Mutating a nanobody against a Bacillota toxin

The target is a toxin from Bacillota, or possibly one domain of it: MPTTEEIEKYLELVRLFIVEDKVDFIKGSDEKYTLGKLGISITDAFEMVKDLDVKNYYRGPSPDHRYPSQQVWEFGIPEIFEDEIPPHRDLYVKLTFRNTRGDLLMMSFHKARDLITYPYK

The starting nanobody, numbered sequentially along its chain: QVQLVESGGRLVQTGGSLRLSCAASGDLSKITLMGWFRQAPGKEREFVAAIVDFIGFTYYADSVAGRFTISRDNAKNTVALQMNSLKPEDTAIYYCAAGDIRRGVITNDYWGQGTQVTVSS

Computed backbone of the complex, before any changes:
Amino acid sequence: MPTTEEIEKYLELVRLFIVEDKVDFIKGSDEKYTLGKLGISITDAFEMVKDLDVKNYYRGPSPDHRYPSQQVWEFGIPEIFEDEIPPHRDLYVKLTFRNTRGDLLMMSFHKARDLITYPYK
Amino acid sequence: QVQLVESGGRLVQTGGSLRLSCAASGDLSKITLMGWFRQAPGKEREFVAAIVDFIGFTYYADSVAGRFTISRDNAKNTVALQMNSLKPEDTAIYYCAAGDIRRGVITNDYWGQGTQVTVSS
């Protein structure tokens, strides 16, 4: 499990790539639904990710199951979906830096399907 | 303080290859990324390549992607830039750099003295 210092270094790199607009967003059905449900743009979603902190850390780094050389990091934002029941009220965010593209990919942005735990809250 | 010392710059012909090295010393505990910048005569210093060691991430300027490879030897605190398929427009002073990132901006920039790379026709 990464230290709080390692998580903060990771999040600072995330913020840099967002500021420099070196980002991409997976446009899956769950992600499109989430943007519509929250009434936000892709830019707004990245602004929420810029505000992530160590307290939002869920788990990772872990190998991406499709591209095992890439590491995924998982975060949660609590109580985003007030009309859902627990554990589905939290927003689940999955991020990876892609070596082949030189960018930050938001791989997941949707309601939690499983309980999100916050080791450093 | 961090001290950076580049080596390996020289004259090479178009299509040739060259390997630059950067030795880092001092307190590296705050450094999030290391990399290479270059400055051609009469131009602003420009980004070339960076490595973020703790997540195994590398990224490159578009002008060098596919031709240059950045790598790190953690045992010796060195960063290398392998430059292949060199072109006259790659002629520049190459600088090793190290920095930390806070709130989407680099806050502690350390620079080496530079090493001259000249690519002849």

All structures and changes in binding described here come from computation, not from experiment.

1. Q: What does I101V/R103G do in the nanobody's CDR3? I101 rests against target E12, L13 and L16, while R103 makes a backbone hydrogen bond to E12. A: The result is a predicted gain, and this mutant becomes the running best. V101 touches the same three residues, and G103 keeps the hydrogen bond, which needs no side chain. The larger side chains appear dispensable, though the unchanged contacts do not explain the improvement.

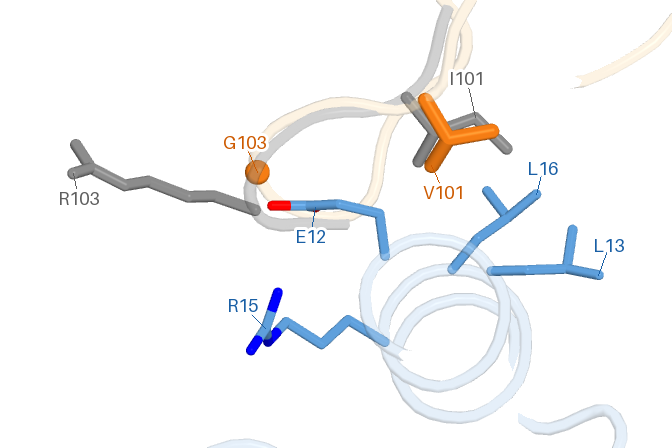
I101V/R103G, with old side chains in gray, new ones in orange, and target E12, L13, R15 and L16 in blue. These views use one predicted model apiece and draw its polar contacts as dashes; the description keeps to bonds found in a majority of the models.

2. Q: How does K30M/I31R/G104T fare? In CDR1, K30 grazes target K9 and I31 has no steady partner; in CDR3, G104 skims target E12, R15, L16 and V19. A: It brings a large predicted loss and is dropped. The nanobody can no longer be placed reliably on the target. Threonine may crowd the target helix, or arginine may repel its K9, but the three mutations cannot be separated.

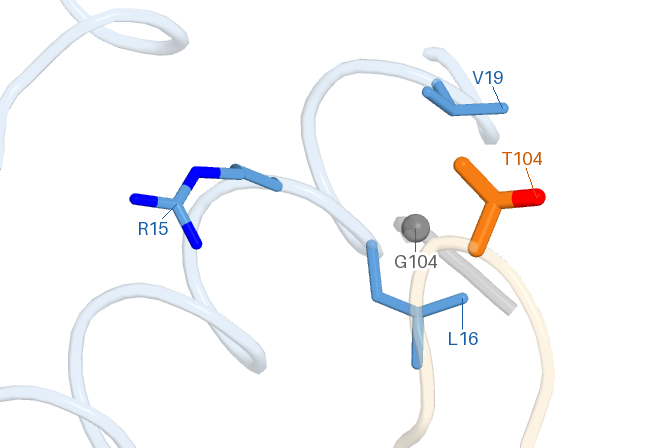
G104T beside target R15, L16 and V19.

3. Q: What happens with F54L/G56S in CDR2? F54 lies against K9 and Y10 of the target helix, and G56 forms a backbone hydrogen bond to N99 in a target loop. A: The pair is predicted to destabilize the complex and is not kept. L54 retains both partners and adds target E6, S56 preserves the bond, and binder T32 and I55 pick up target L13. Extra contacts need not mean a better fit: perhaps a flat ring suits this patch better, or the turn prefers flexible glycine.

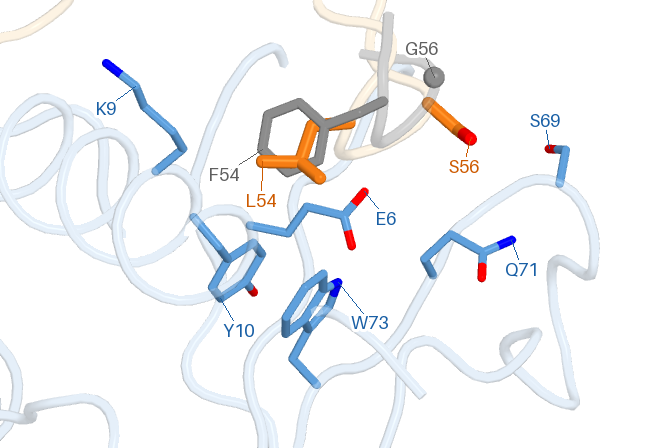
F54L/G56S with target E6, K9, Y10, S69, Q71 and W73.

4. Q: Does T58S make a difference? This CDR2 threonine has a backbone hydrogen bond to target N99. A: The mutation is predicted to be helpful and joins the running best. Serine holds the same bond, so the contacts offer no clear reason. Losing a methyl group while keeping the hydroxyl might let this stretch settle more easily against the target loop.

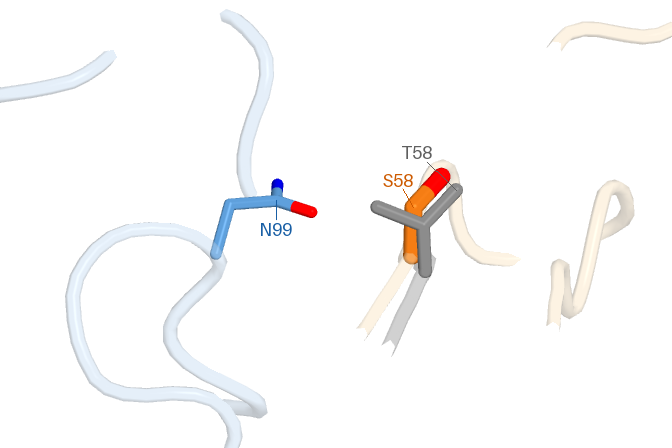
T58S next to target N99.

5. Q: What comes of changing three CDR2 neighbors with I55M/G56W/F57L? I55 contacts target Y10 and F97, G56 bonds through the backbone to target N99, and F57 sits among target F17, F97, R98, N99 and G102. A: A large loss is predicted, so the running best stands. No dependable binding arrangement emerges. Tryptophan may be too bulky for the turn, although reshaping the hydrophobic residues on either side could matter just as much.

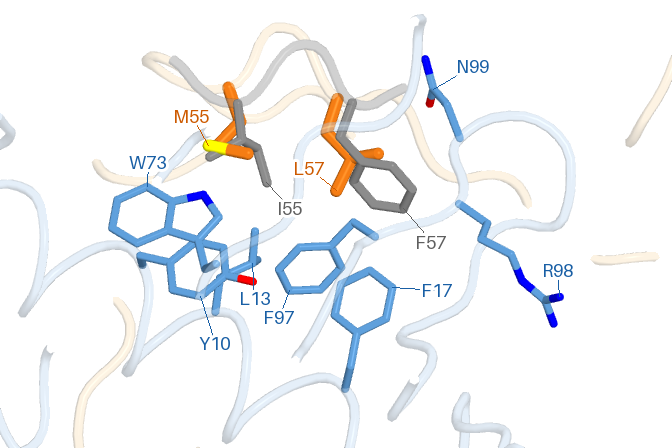
I55M and F57L among target Y10, L13, F17, W73, F97, R98 and N99.

6. Q: What does I55K do alone, at the CDR2 position that meets target Y10 and F97? A: It is predicted to be very harmful and is discarded. The modelled complex loses any well-defined geometry. Here a single mutation is responsible, probably because lysine brings a charge into an aromatic patch that suits a branched hydrocarbon. Stripping water from a charged group is costly.

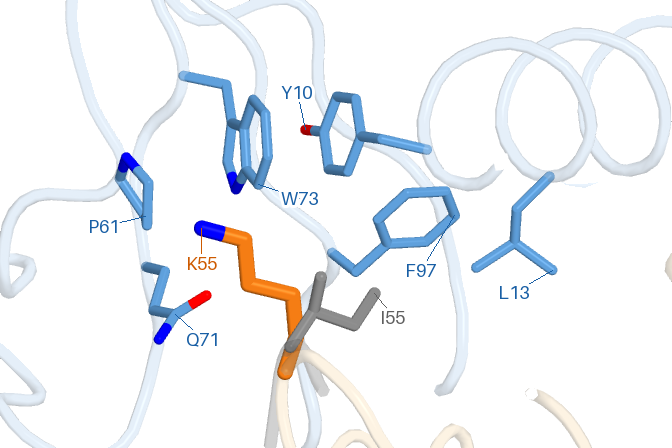
I55K laid onto the earlier design's pose, near target Y10, L13, W73 and F97.

7. Q: How about F54Y/V101K? F54 in CDR2 leans on target K9 and Y10, and V101 in CDR3 on target E12 and L16. A: This mutant is predicted to destabilize the complex greatly and is set aside. Its position on the target is too uncertain to read contacts from. Both mutations add polarity where nonpolar side chains were packed, which may be the trouble even with acidic target E12 near the lysine.

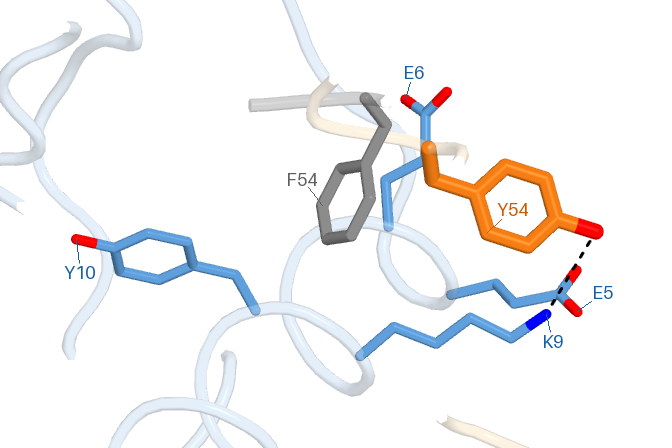
F54Y alongside target E5, E6, K9 and Y10.

8. Q: What is the effect of T32D/D100G? T32 in CDR1 only brushes target K9, and D100 in CDR3 has no lasting target contact. A: The predicted loss is large, and neither mutation is kept. Yet D32 packs against target K9 and forms a salt bridge with it, while binder I55 gains target L13. These contacts do not explain the loss. Glycine might loosen CDR3, or partly burying aspartate might cost more than the bridge repays.

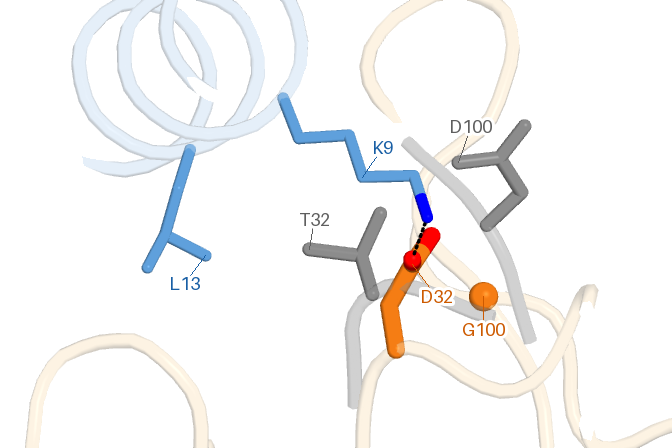
T32D/D100G with target K9 and L13.

9. Q: Where does I55A/F57L/R102S lead? In CDR2, I55 touches target Y10 and F97, and F57 spans target F17, F97, R98, N99 and G102; R102 in CDR3 just reaches target E12. A: It leads to a large predicted loss, leaving the running best unchanged. No convincing placement is found. Shrinking both residues that cover target F97 plausibly leaves that patch underfilled, though R102S may contribute.

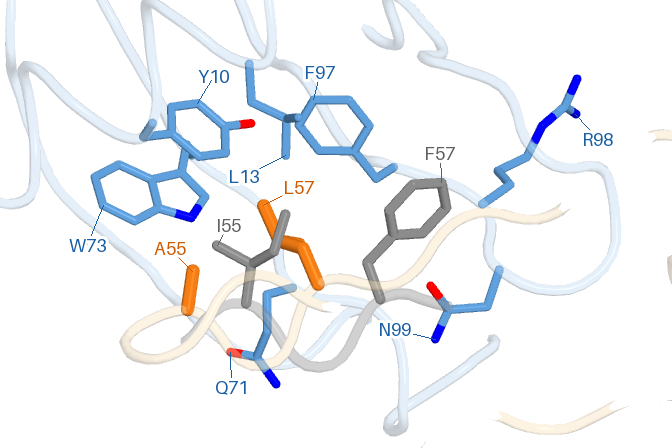
I55A and F57L facing target Y10, L13, W73, F97, R98 and N99.

10. Q: What follows from I106V/D109V in CDR3? I106 packs against target L16, whereas D109 makes no consistent contact. A: The pair is predicted to stabilize the complex and is carried forward. V106 still meets target L16, and V109 still has no steady partner. The contacts leave the gain unexplained; an effect on the loop's shape, or one less negative charge near an acidic target, is possible.

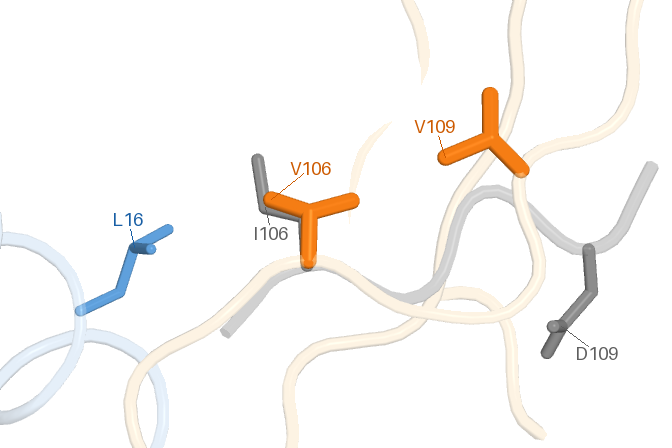
I106V/D109V with target L16.

11. Q: How does CDR2 respond to V52G/I55L? V52 rests on target L13, and I55 now contacts target Y10, L13 and F97. A: The change is predicted to be strongly harmful and is rejected. The nanobody has no trustworthy docked position. Glycine removes a side chain and frees the backbone, while leucine branches at a different point from isoleucine, so either could upset the fit.

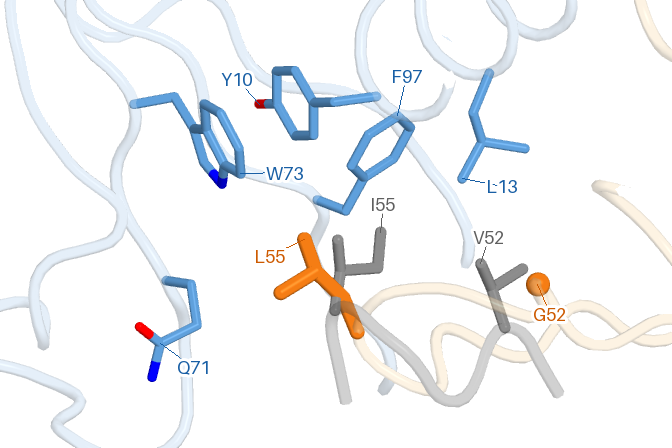
V52G/I55L near target Y10, L13, W73 and F97.

12. Q: And V52A/V105K/T107V? V52 in CDR2 contacts target L13; in CDR3, V105 grazes target L16 and T107 has no regular partner. A: A gain is predicted, and all three enter the running best. A52 now only skims target L13, but binder L33 packs there, and binder I55 reaches target W73. K105 and V107 remain as peripheral as their predecessors. Alanine may make room for its neighbors to settle, although no one mutation can take the credit.

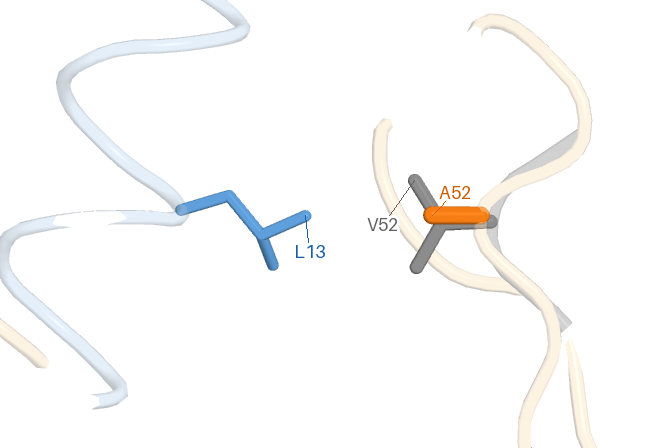
V52A beside target L13.

13. Q: What does F57L do by itself? The CDR2 phenylalanine lies across target F17, F97, R98, N99 and G102. A: It gives a predicted loss, so F57 stays. Leucine keeps target F17 and F97 and adds L13, but lets go of R98, N99 and G102. Binder F54 trades target Y10 for L13, and binder I31 loses a backbone hydrogen bond to target K9. The ring seems to bridge the helix and the region around target N99 in a way leucine cannot.

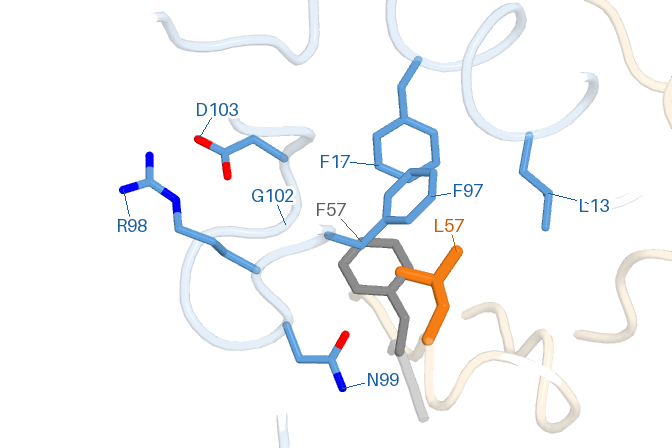
F57L among target L13, F17, F97, R98, N99 and G102.

14. Q: What about F54R/F57L in CDR2? F54 covers target K9 and Y10, and F57 covers target F17, F97, R98, N99 and G102. A: The pair is predicted to destabilize the complex severely and is dropped. No reliable binding mode remains. Since F57L alone does less damage on the same background, F54R probably adds to it, perhaps by putting a positive charge beside target K9.

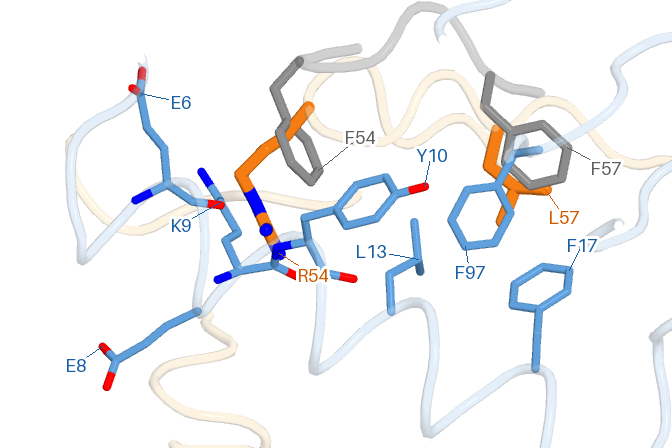
F54R/F57L laid onto the earlier design's pose, with target E6, K9, Y10, L13, F17 and F97.

15. Q: How does V101I/K105E play out in CDR3? V101 sits against target E12 and L16, and K105 lightly touches L16. A: It is predicted to be harmful, and the running best holds. I101 adds target L13, binder G104 gains a backbone hydrogen bond to target E12, and E105 stays marginal. Those contacts do not account for the loss. Glutamate may be unwelcome near a target of net negative charge, or isoleucine may fit less comfortably.

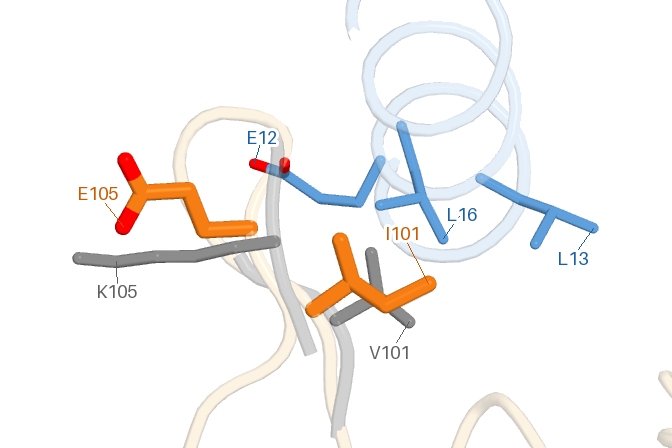
V101I/K105E with target E12, L13 and L16.

16. Q: What do two aromatic rings do in CDR3, as G104W/V106Y? G104 skims target E12, R15, L16 and V19, and V106 rests on L16. A: They produce a large predicted loss and are not retained. W104 packs against target R15 and V19, but Y106 hardly reaches L16. The added bulk may prop the loop away from the helix.

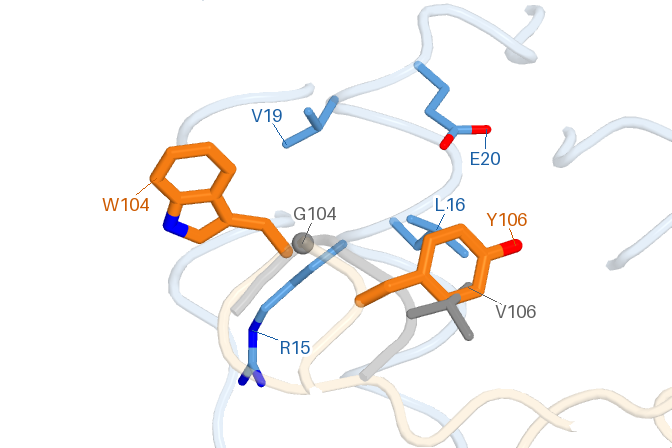
G104W/V106Y beside target R15, L16, V19 and E20.

17. Q: What results from T32D/K105E? T32 in CDR1 now contacts target L13, and K105 in CDR3 brushes target L16. A: A loss is predicted, and the mutant is not adopted. D32 leaves target L13 for packing and a salt bridge with K9, while E105 remains peripheral. Binder I31 loses its bond to target K9, and binder I55 loses target W73. The salt bridge may displace more useful contacts, though K105E could also be responsible.

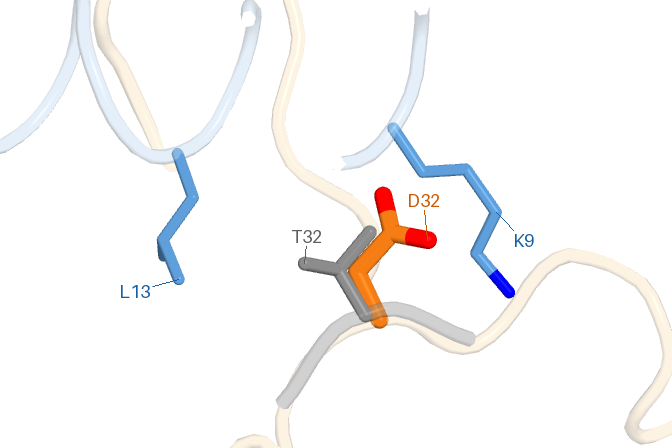
T32D near target K9 and L13.

The best design overall is mutant 12, which carries V52A/T58S/I101V/R103G/V105K/I106V/T107V/D109V. It has a confidently modelled interface and a large predicted gain over the start.

Its sequence is: QVQLVESGGRLVQTGGSLRLSCAASGDLSKITLMGWFRQAPGKEREFVAAIADFIGFSYYADSVAGRFTISRDNAKNTVALQMNSLKPEDTAIYYCAAGDVRGGKVVNVYWGQGTQVTVSS

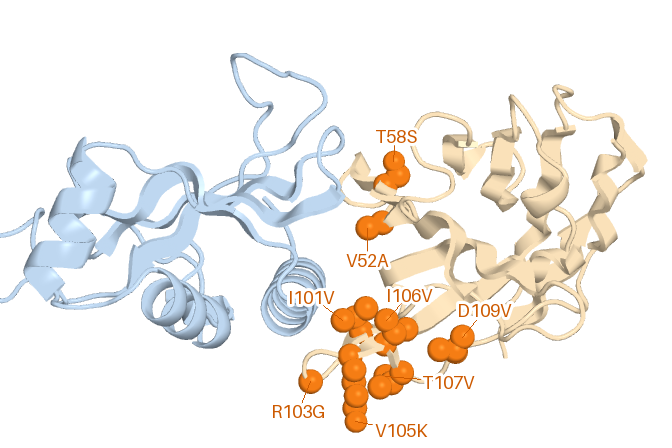
The whole final complex, with the target pale blue, the binder pale orange, and side chains that differ from the start as orange spheres.

What does this target want from a binder? The predictions favor a hydrophobic CDR2 of particular shape: F54 against target K9 and Y10, I55 among target Y10, W73 and F97, and F57 stretching from target F17 to F97, R98, N99 and G102. Single mutations give the clearest support to an uncharged side chain at binder position 55 and a ring at 57. Alongside them, binder G56 and S58 hydrogen-bond to target N99, and binder Y59 covers target F17 and G102.

Along the target helix, the predictions favor modest side chains. Binder V101 and V106 meet target L16, binder T32 and L33 meet target L13, and backbone hydrogen bonds link binder I31 to target K9 and binder G103 to target E12. Alanine suffices at binder position 52.

The predictions disfavor mutants that put a positive charge at binder positions 54, 55 or 101, an acid at 32 or 105, or a side chain on G56 or G104, although most of that evidence comes from combined mutations. An added contact, even a salt bridge, is not enough by itself to improve predicted binding.